User: The target is a UspA domain-containing protein from Thermoplasmata, and I have a starting binder to go with it.

Target sequence: MKNIKRIIIPVDNSEVSKEVVEEGVYLAKVLGVNAKIITVNDTHQFISSVVLEDKLKKKTDAFLNDFKKIAEKFGVMIETQLITGKPADEIIKFVREDDLIIMAHHNRTKGLSGSIEKSVSREVVQRAPCSVLVLKSKT

Starting binder sequence: EEYIVYFIDKYTGDSVEFIAKNVTLTENDDGTLTASFDSEDGPVFVTLPINEPGPRYTIKVKPRKR

This is the structural model for those sequences.
């Protein structure tokens, strides 16, 4: 196994992401390495006015701050970063070979259109240049 | 009349909402949907794909109470 120097925690505004942050900061603490929370804002799909973009950004900043506070309760000072783009592509571009990604697995979006969409975690596992730890959701 | 316009992330269930007037929804020839309205924070527009593979985000419009 490669010598891990940093833990990367991709999140969204979900309850599952809270679990991922808690497990990720715990692991960073045990390993004695830094951790970073990132989120990818997938707005490339549409053209929008500044008013909508600002509102989405404010909501993102708010939940990133909430996760930062969770990490601080575990005694870990953590930085957060908002990235714009396609989730899997941006995660893969962000990470390095000596990172460990910790993320949740969503099997699929149930009940939507009947199509099965690839989960972000599955695409990251396939394409990332580093190890990926995928947490099973407790729900 | 006033409406509530929701911009919904279908993956997370998270949404942003506006109190809106002069709401127009237009289905464009290229398979996109344009929503346009006036909000208290200024004019809002968004154009998003509605064709396959289904969009991550959707728009919902409801009359504001009554």

Advisor: Every structure and binding outcome we discuss here is computed, not measured at the bench.

User: Take F45N with T47Y, both on strand 5 of the binder. How should that variant be ranked against the template?

Advisor: Below it, by prediction. In the template, F45 packs against the target's I47, S48 and S49 and pairs with S49 through its backbone; N45 keeps only faint contact with all three. T47 trades its backbone hydrogen bond with I47 for side-chain packing by Y47. Nearby, F7 loses L56 and V46 loses S48. The small, polar asparagine probably cannot replace phenylalanine's packing, though the two mutations were not separated. The template stays as it was.

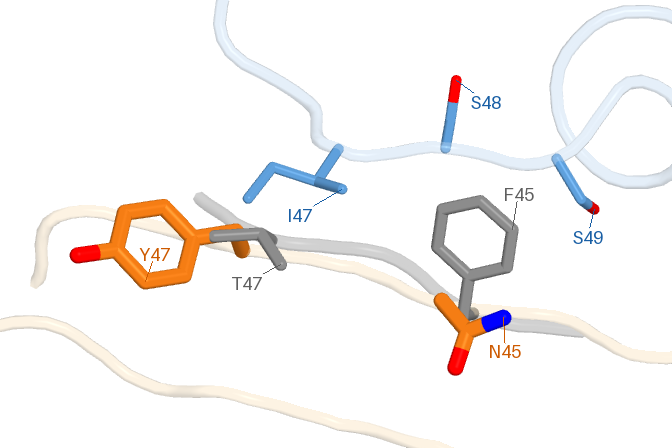
Binder mutations F45N and T47Y beside target residues I47, S48 and S49, with old side chains in gray, new ones in orange and the target in blue. In every panel, a dashed line is a polar contact in that particular model; the text counts only contacts that most of the models share.

User: Y11 is in a loop. Does Y11I represent an improvement in binding?

Advisor: No; predicted binding is neither better nor worse. Y11 packs on the target's E117 and hydrogen-bonds to it, while I11 only grazes that residue. Since losing the hydrogen bond costs nothing visible, the E117 contact probably contributes little. The template keeps Y11.

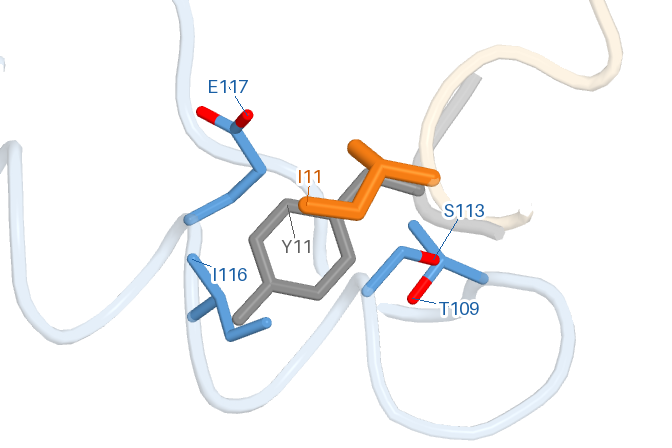
The Y11I mutation near target residues T109, S113, I116 and E117.

User: Next is D41E, in the loop before strand 5. Does it hurt binding to the target?

Advisor: No, it is predicted to help. D41 makes only slight contact with the target's V51, whereas E41 forms a salt bridge with K55. Glutamate carries the same negative charge on a longer side chain, which probably lets it reach the lysine. F45 loses its packing on I47, but the variant still comes out ahead. This mutation stands alone, so the gain is its own, and E41 joins the template.

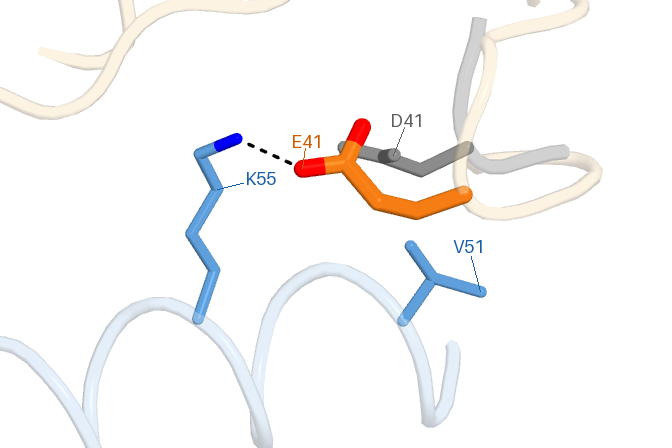
The D41E mutation with target residues V51 and K55.

User: Now T12I and R56Q together, both in loops. Is binding predicted to strengthen or weaken?

Advisor: Predicted to strengthen. I12 packs on the target's D12 and N13, just as T12 does. R56 packs on Q45 in the current template; Q56 instead makes a backbone hydrogen bond to it. Elsewhere, L48 gains packing on F46 and Y57 loses Q45. Isoleucine's larger hydrophobic surface may help, but the pair cannot be split. Both mutations enter the template.

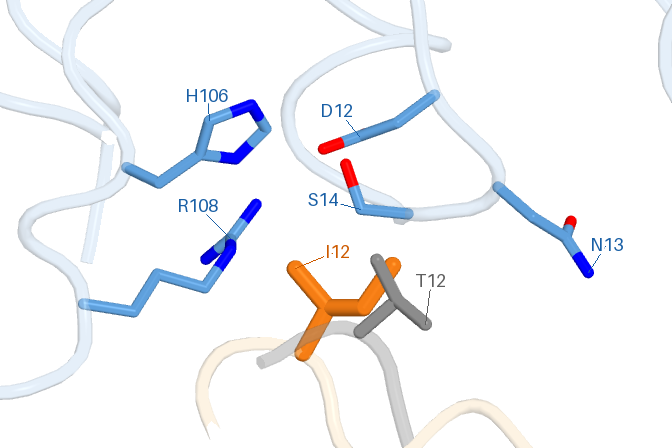
The T12I mutation among target residues D12, N13, S14, H106 and R108.

User: What about I12F with P43A, the second at the start of strand 5? Is that the better binder?

Advisor: No, it is predicted to be far worse. F12 still packs on the target's D12 but exchanges N13 for R108. Position 43 has only marginal contact with S49 and V51 either way, and F18 even gains V51. These contacts don't account for so large a drop. The template keeps I12 and P43.

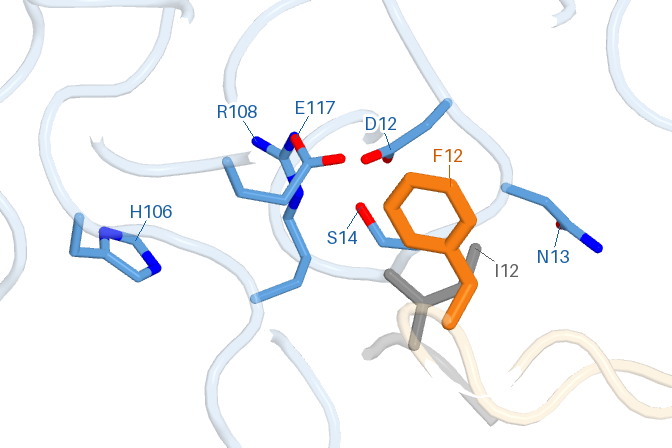
The I12F mutation among target residues D12, N13, S14, H106, R108 and E117.

User: Y11D and F45K would put a charge at each of two positions. How does that variant rank against the template?

Advisor: Below it, by prediction. Y11 now packs on the target's I116 and E117; D11 leaves both and has only a weak contact with R108. F45 packs on S48 and S49 and hydrogen-bonds with S49 through its backbone, but K45 retains just a light touch on those serines. The likely reason is that neither charged side chain replaces the packing lost. The template is unchanged.

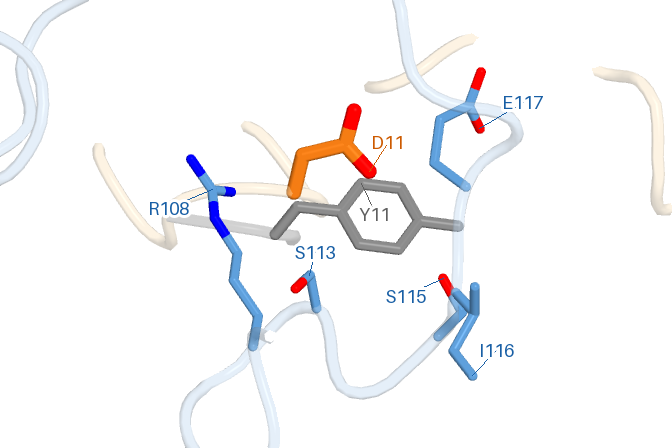
The Y11D mutation near target residues R108, S113, S115, I116 and E117.

User: Does V16Y with T47Y, on strands 2 and 5, improve binding?

Advisor: No, the prediction is a severe regression. In the template, V16 packs on the target's K55, L56 and K59, and T47 shares a backbone hydrogen bond with I47. The model cannot place either tyrosine reliably, so there are no new contacts to compare. Tyrosine's much greater bulk may be hard to fit at position 16, but that is an inference. Neither mutation is carried forward.

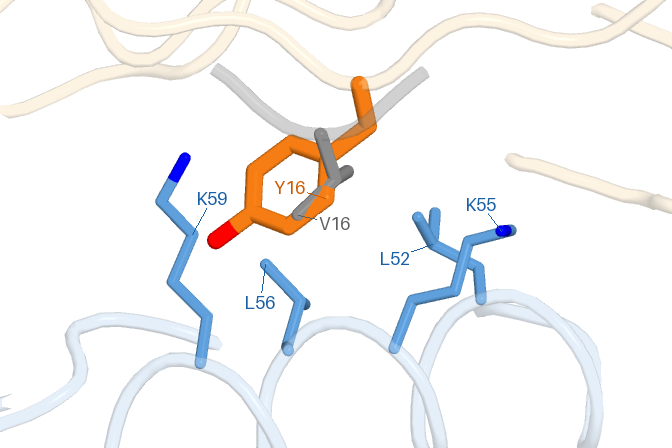
The V16Y mutation facing target residues L52, K55, L56 and K59.

User: Consider F7H on strand 1 and S15D on strand 2. Would the pair hurt binding?

Advisor: Yes, predicted binding suffers badly. F7 packs on the target's F46, L52 and L56, a hydrophobic group, and S15 makes a backbone hydrogen bond to K59. With the mutations, neither residue has a dependable position in the model. Histidine is more polar than phenylalanine and probably suits those neighbors less well, though S15D may share the blame. F7 and S15 stay.

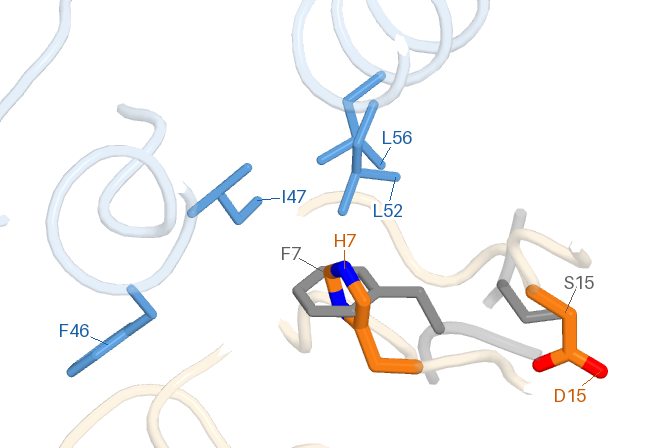
The F7H and S15D mutations, with target residues F46, I47, L52 and L56.

User: Then I12L and L48K. Is that predicted to strengthen or weaken binding?

Advisor: Predicted to weaken it. L12 holds on to the target's D12 but loses N13. K48 packs on F46, as L48 does, and Y11 drops its packing on E117. The thinner contact around position 12 may be part of the reason, but the listed changes are small and the two mutations are untested apart. The template keeps I12 and L48.

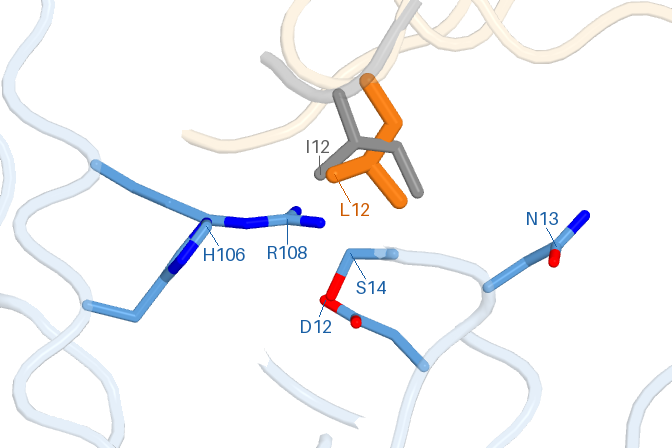
The I12L mutation among target residues D12, N13, S14, H106 and R108.

User: D14 is on strand 2. Is D14H combined with F45Q the better binder?

Advisor: No, it is predicted to be far worse. D14 forms a salt bridge with the target's K59, hydrogen-bonds to N13 and packs on both. F45 packs on S48 and S49 and pairs with S49 through its backbone. The model gives no trustworthy placement for H14 or Q45. Exchanging an aromatic side chain for a polar one at position 45 may contribute, but the pair doesn't show how much. The template stands.

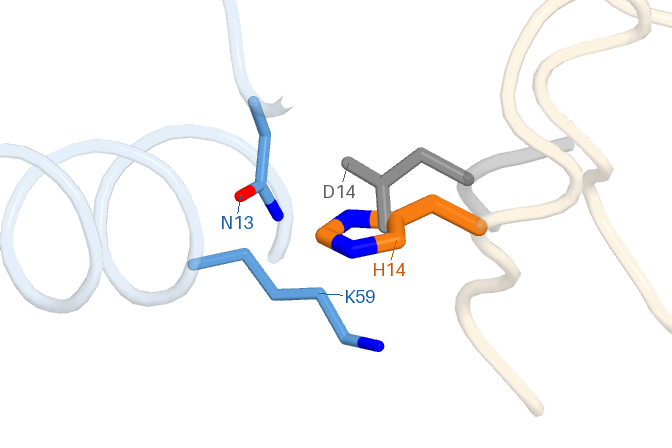
The D14H mutation with target residues N13 and K59.

User: How should V16E with V46S be ranked against the template?

Advisor: Far below it, by prediction. V16 packs on the target's K55, L56 and K59, while V46 packs on F46, S48 and L52. Both replacements are left without a settled position in the model. Each puts a polar side chain where a hydrophobic one had packed, which probably disfavors binding, although their shares cannot be told apart. Both valines remain.

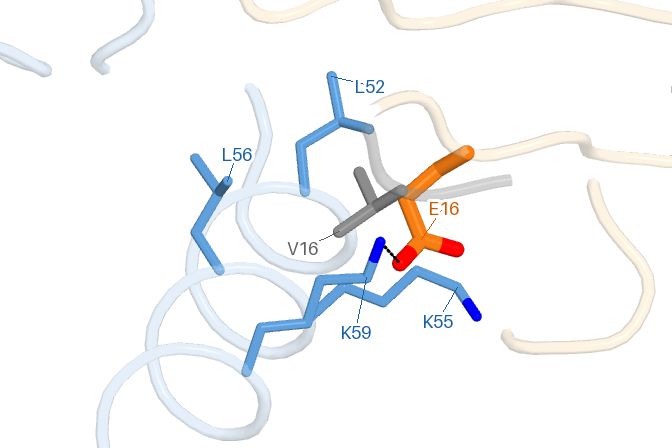
The V16E mutation facing target residues L52, K55, L56 and K59.

User: Y11N and D14I would remove D14's salt bridge. Does that variant represent an improvement?

Advisor: Yes, a predicted improvement. I14 gives up the salt bridge with the target's K59 and the hydrogen bond to N13, but packs on N13, L56, K59 and F63. N11 leaves I116 and E117 and hydrogen-bonds to the backbone of D42. Nearby, D9 gains a hydrogen bond to N41, and I12 swaps its packing on D12 and N13 for packing on N41 and a backbone pairing with N13. Hydrophobic contact with L56 and F63 plausibly repays the lost charge pair, but N11 may matter too. Both mutations join the template.

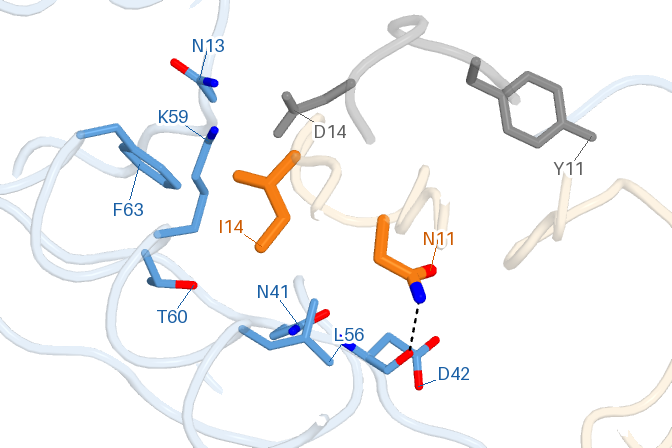
The Y11N and D14I mutations among target residues N13, N41, D42, L56, K59, T60 and F63.

User: From that template, would N11L with F45L hurt binding?

Advisor: No, the pair is predicted to help. L11 loses N11's hydrogen bond to the D42 backbone but packs on the target's N41, D42 and P87. L45 gives up F45's packing on I47, S48 and S49, yet its backbone still hydrogen-bonds with S49. Q56 also gains a hydrogen bond to Q45, and Y57 gains one to N41 plus packing on D42. Leucine's hydrophobic surface probably suits P87, though the credit cannot be divided. L11 and L45 enter the template.

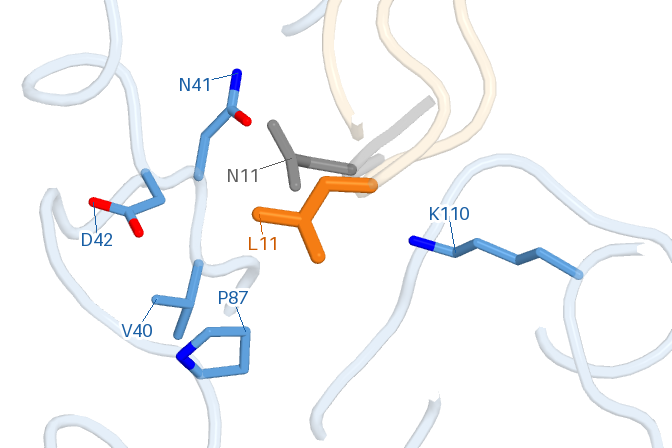
The N11L mutation near target residues V40, N41, D42, P87 and K110.

User: V46A and Y57W fall on strands 5 and 6. Do they strengthen or weaken binding?

Advisor: They are predicted to weaken it greatly. Y57 hydrogen-bonds to the target's N41 and to the D42 backbone, and packs on D42, Q45 and F46; W57 keeps only F46. A46 loses V46's packing on S48 and L52. F7 trades F46 for I47, and F18 loses L52 and K55. Small gains by E41 on V51 and P43 with S49 don't compensate. Tryptophan lacks tyrosine's hydroxyl, which may explain some of the loss, but V46A is also involved. The template is kept.

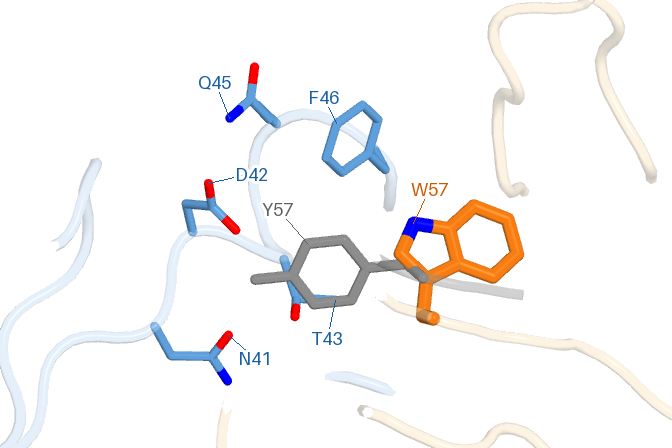
The Y57W mutation among target residues N41, D42, T43, Q45 and F46.

User: Is P49E, by itself on strand 5, predicted to be the better binder?

Advisor: No, predicted worse. P49 has only slight contact with the target's Q45, and E49 has no stable contact at all. L45 also loses one backbone hydrogen bond to S49. That neighboring loss may matter more than the direct one, but the contacts offer only a partial explanation. P49 stays.

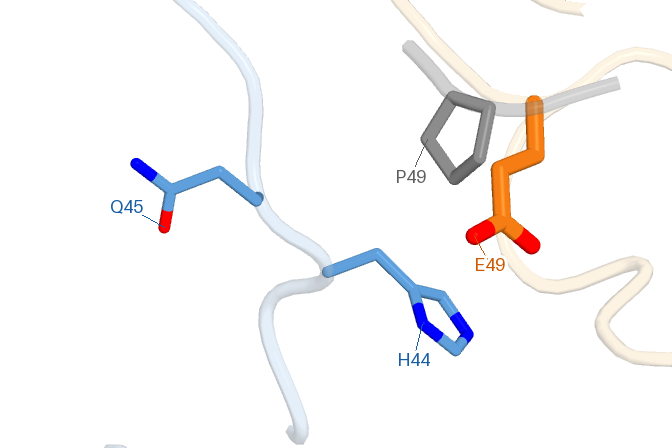
The P49E mutation with target residues H44 and Q45.

User: And L11Y with P43R: where does it rank against the template?

Advisor: Below it, by prediction. Y11 packs on the target's D42, Q45 and P87 and hydrogen-bonds to Q45, but loses L11's packing on N41. Q56 loses its own hydrogen bond to Q45, so the new one probably replaces a contact rather than adding one. R43 touches S49 and V51 as lightly as P43 does. The effects of the two mutations remain tangled, and the template keeps L11 and P43.

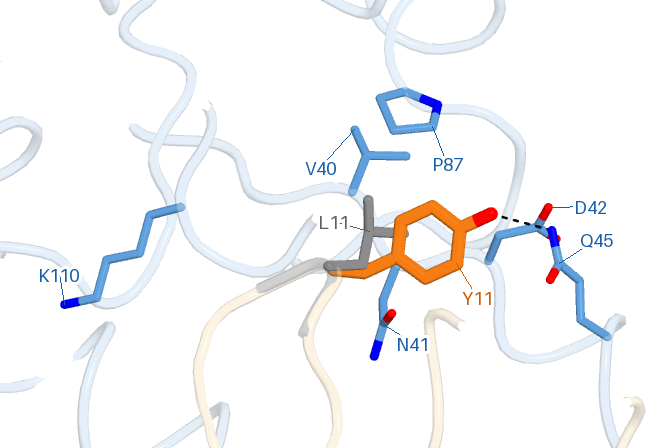
The L11Y mutation near target residues V40, N41, D42, Q45, P87 and K110.

User: So which design comes out on top, and what does it teach about this target?

Advisor: The best is the template carrying Y11L, T12I, D14I, D41E, F45L and R56Q, predicted to bind far better than the starting design.

Final binder sequence: EEYIVYFIDKLIGISVEFIAKNVTLTENDDGTLTASFDSEEGPVLVTLPINEPGPQYTIKVKPRKR

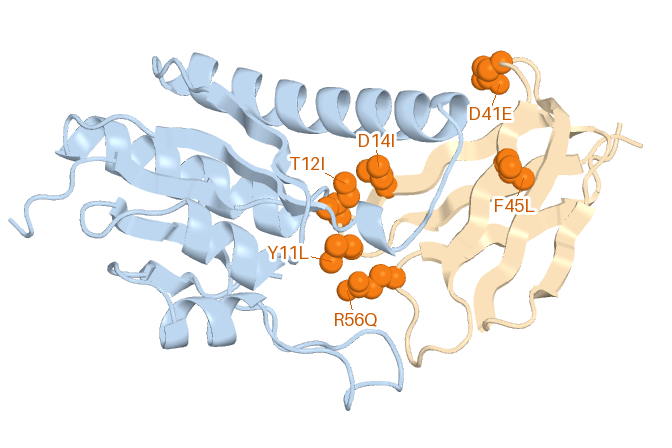
The whole final complex, with the target in pale blue, the binder in pale orange and the side chains that differ from the start as orange spheres.

The predictions favor a hydrophobic face against the target's helical residues L52, L56 and F63. F7, I14, V16 and V46 carry much of it. Polar replacements at 7, 16 and 46 all fall in much weaker variants, as do tyrosine at 16 and alanine at 46, though always alongside a second mutation. At position 14, isoleucine appears in a winning pair and histidine in a poor one, so the original salt bridge with K59 seems dispensable when packing takes its place.

In the loop at 11 and 12, medium-sized hydrophobic side chains look best. L11 reaches N41, D42 and P87, while I12 outlasts both phenylalanine and leucine, each tried with a partner. Position 11 depends on its surroundings: isoleucine made no difference in the original setting.

The clearest single lesson is E41, whose negative charge pairs with K55. Y57 is worth keeping for its hydrogen bonds around N41 and D42, and Q56 for the one to Q45. On strand 5, the backbone pairing of L45 with S49 and T47 with I47 deserves protection. Asparagine, lysine and glutamine at 45, and tyrosine at 47, appear only in weaker pairs. P49 is also best left alone, since glutamate there is unfavorable by itself.

What to avoid, then, is polarity or excess bulk on the hydrophobic face, and changes that disturb the strand 5 pairing. Where mutations came in pairs, these remain leanings rather than settled rules.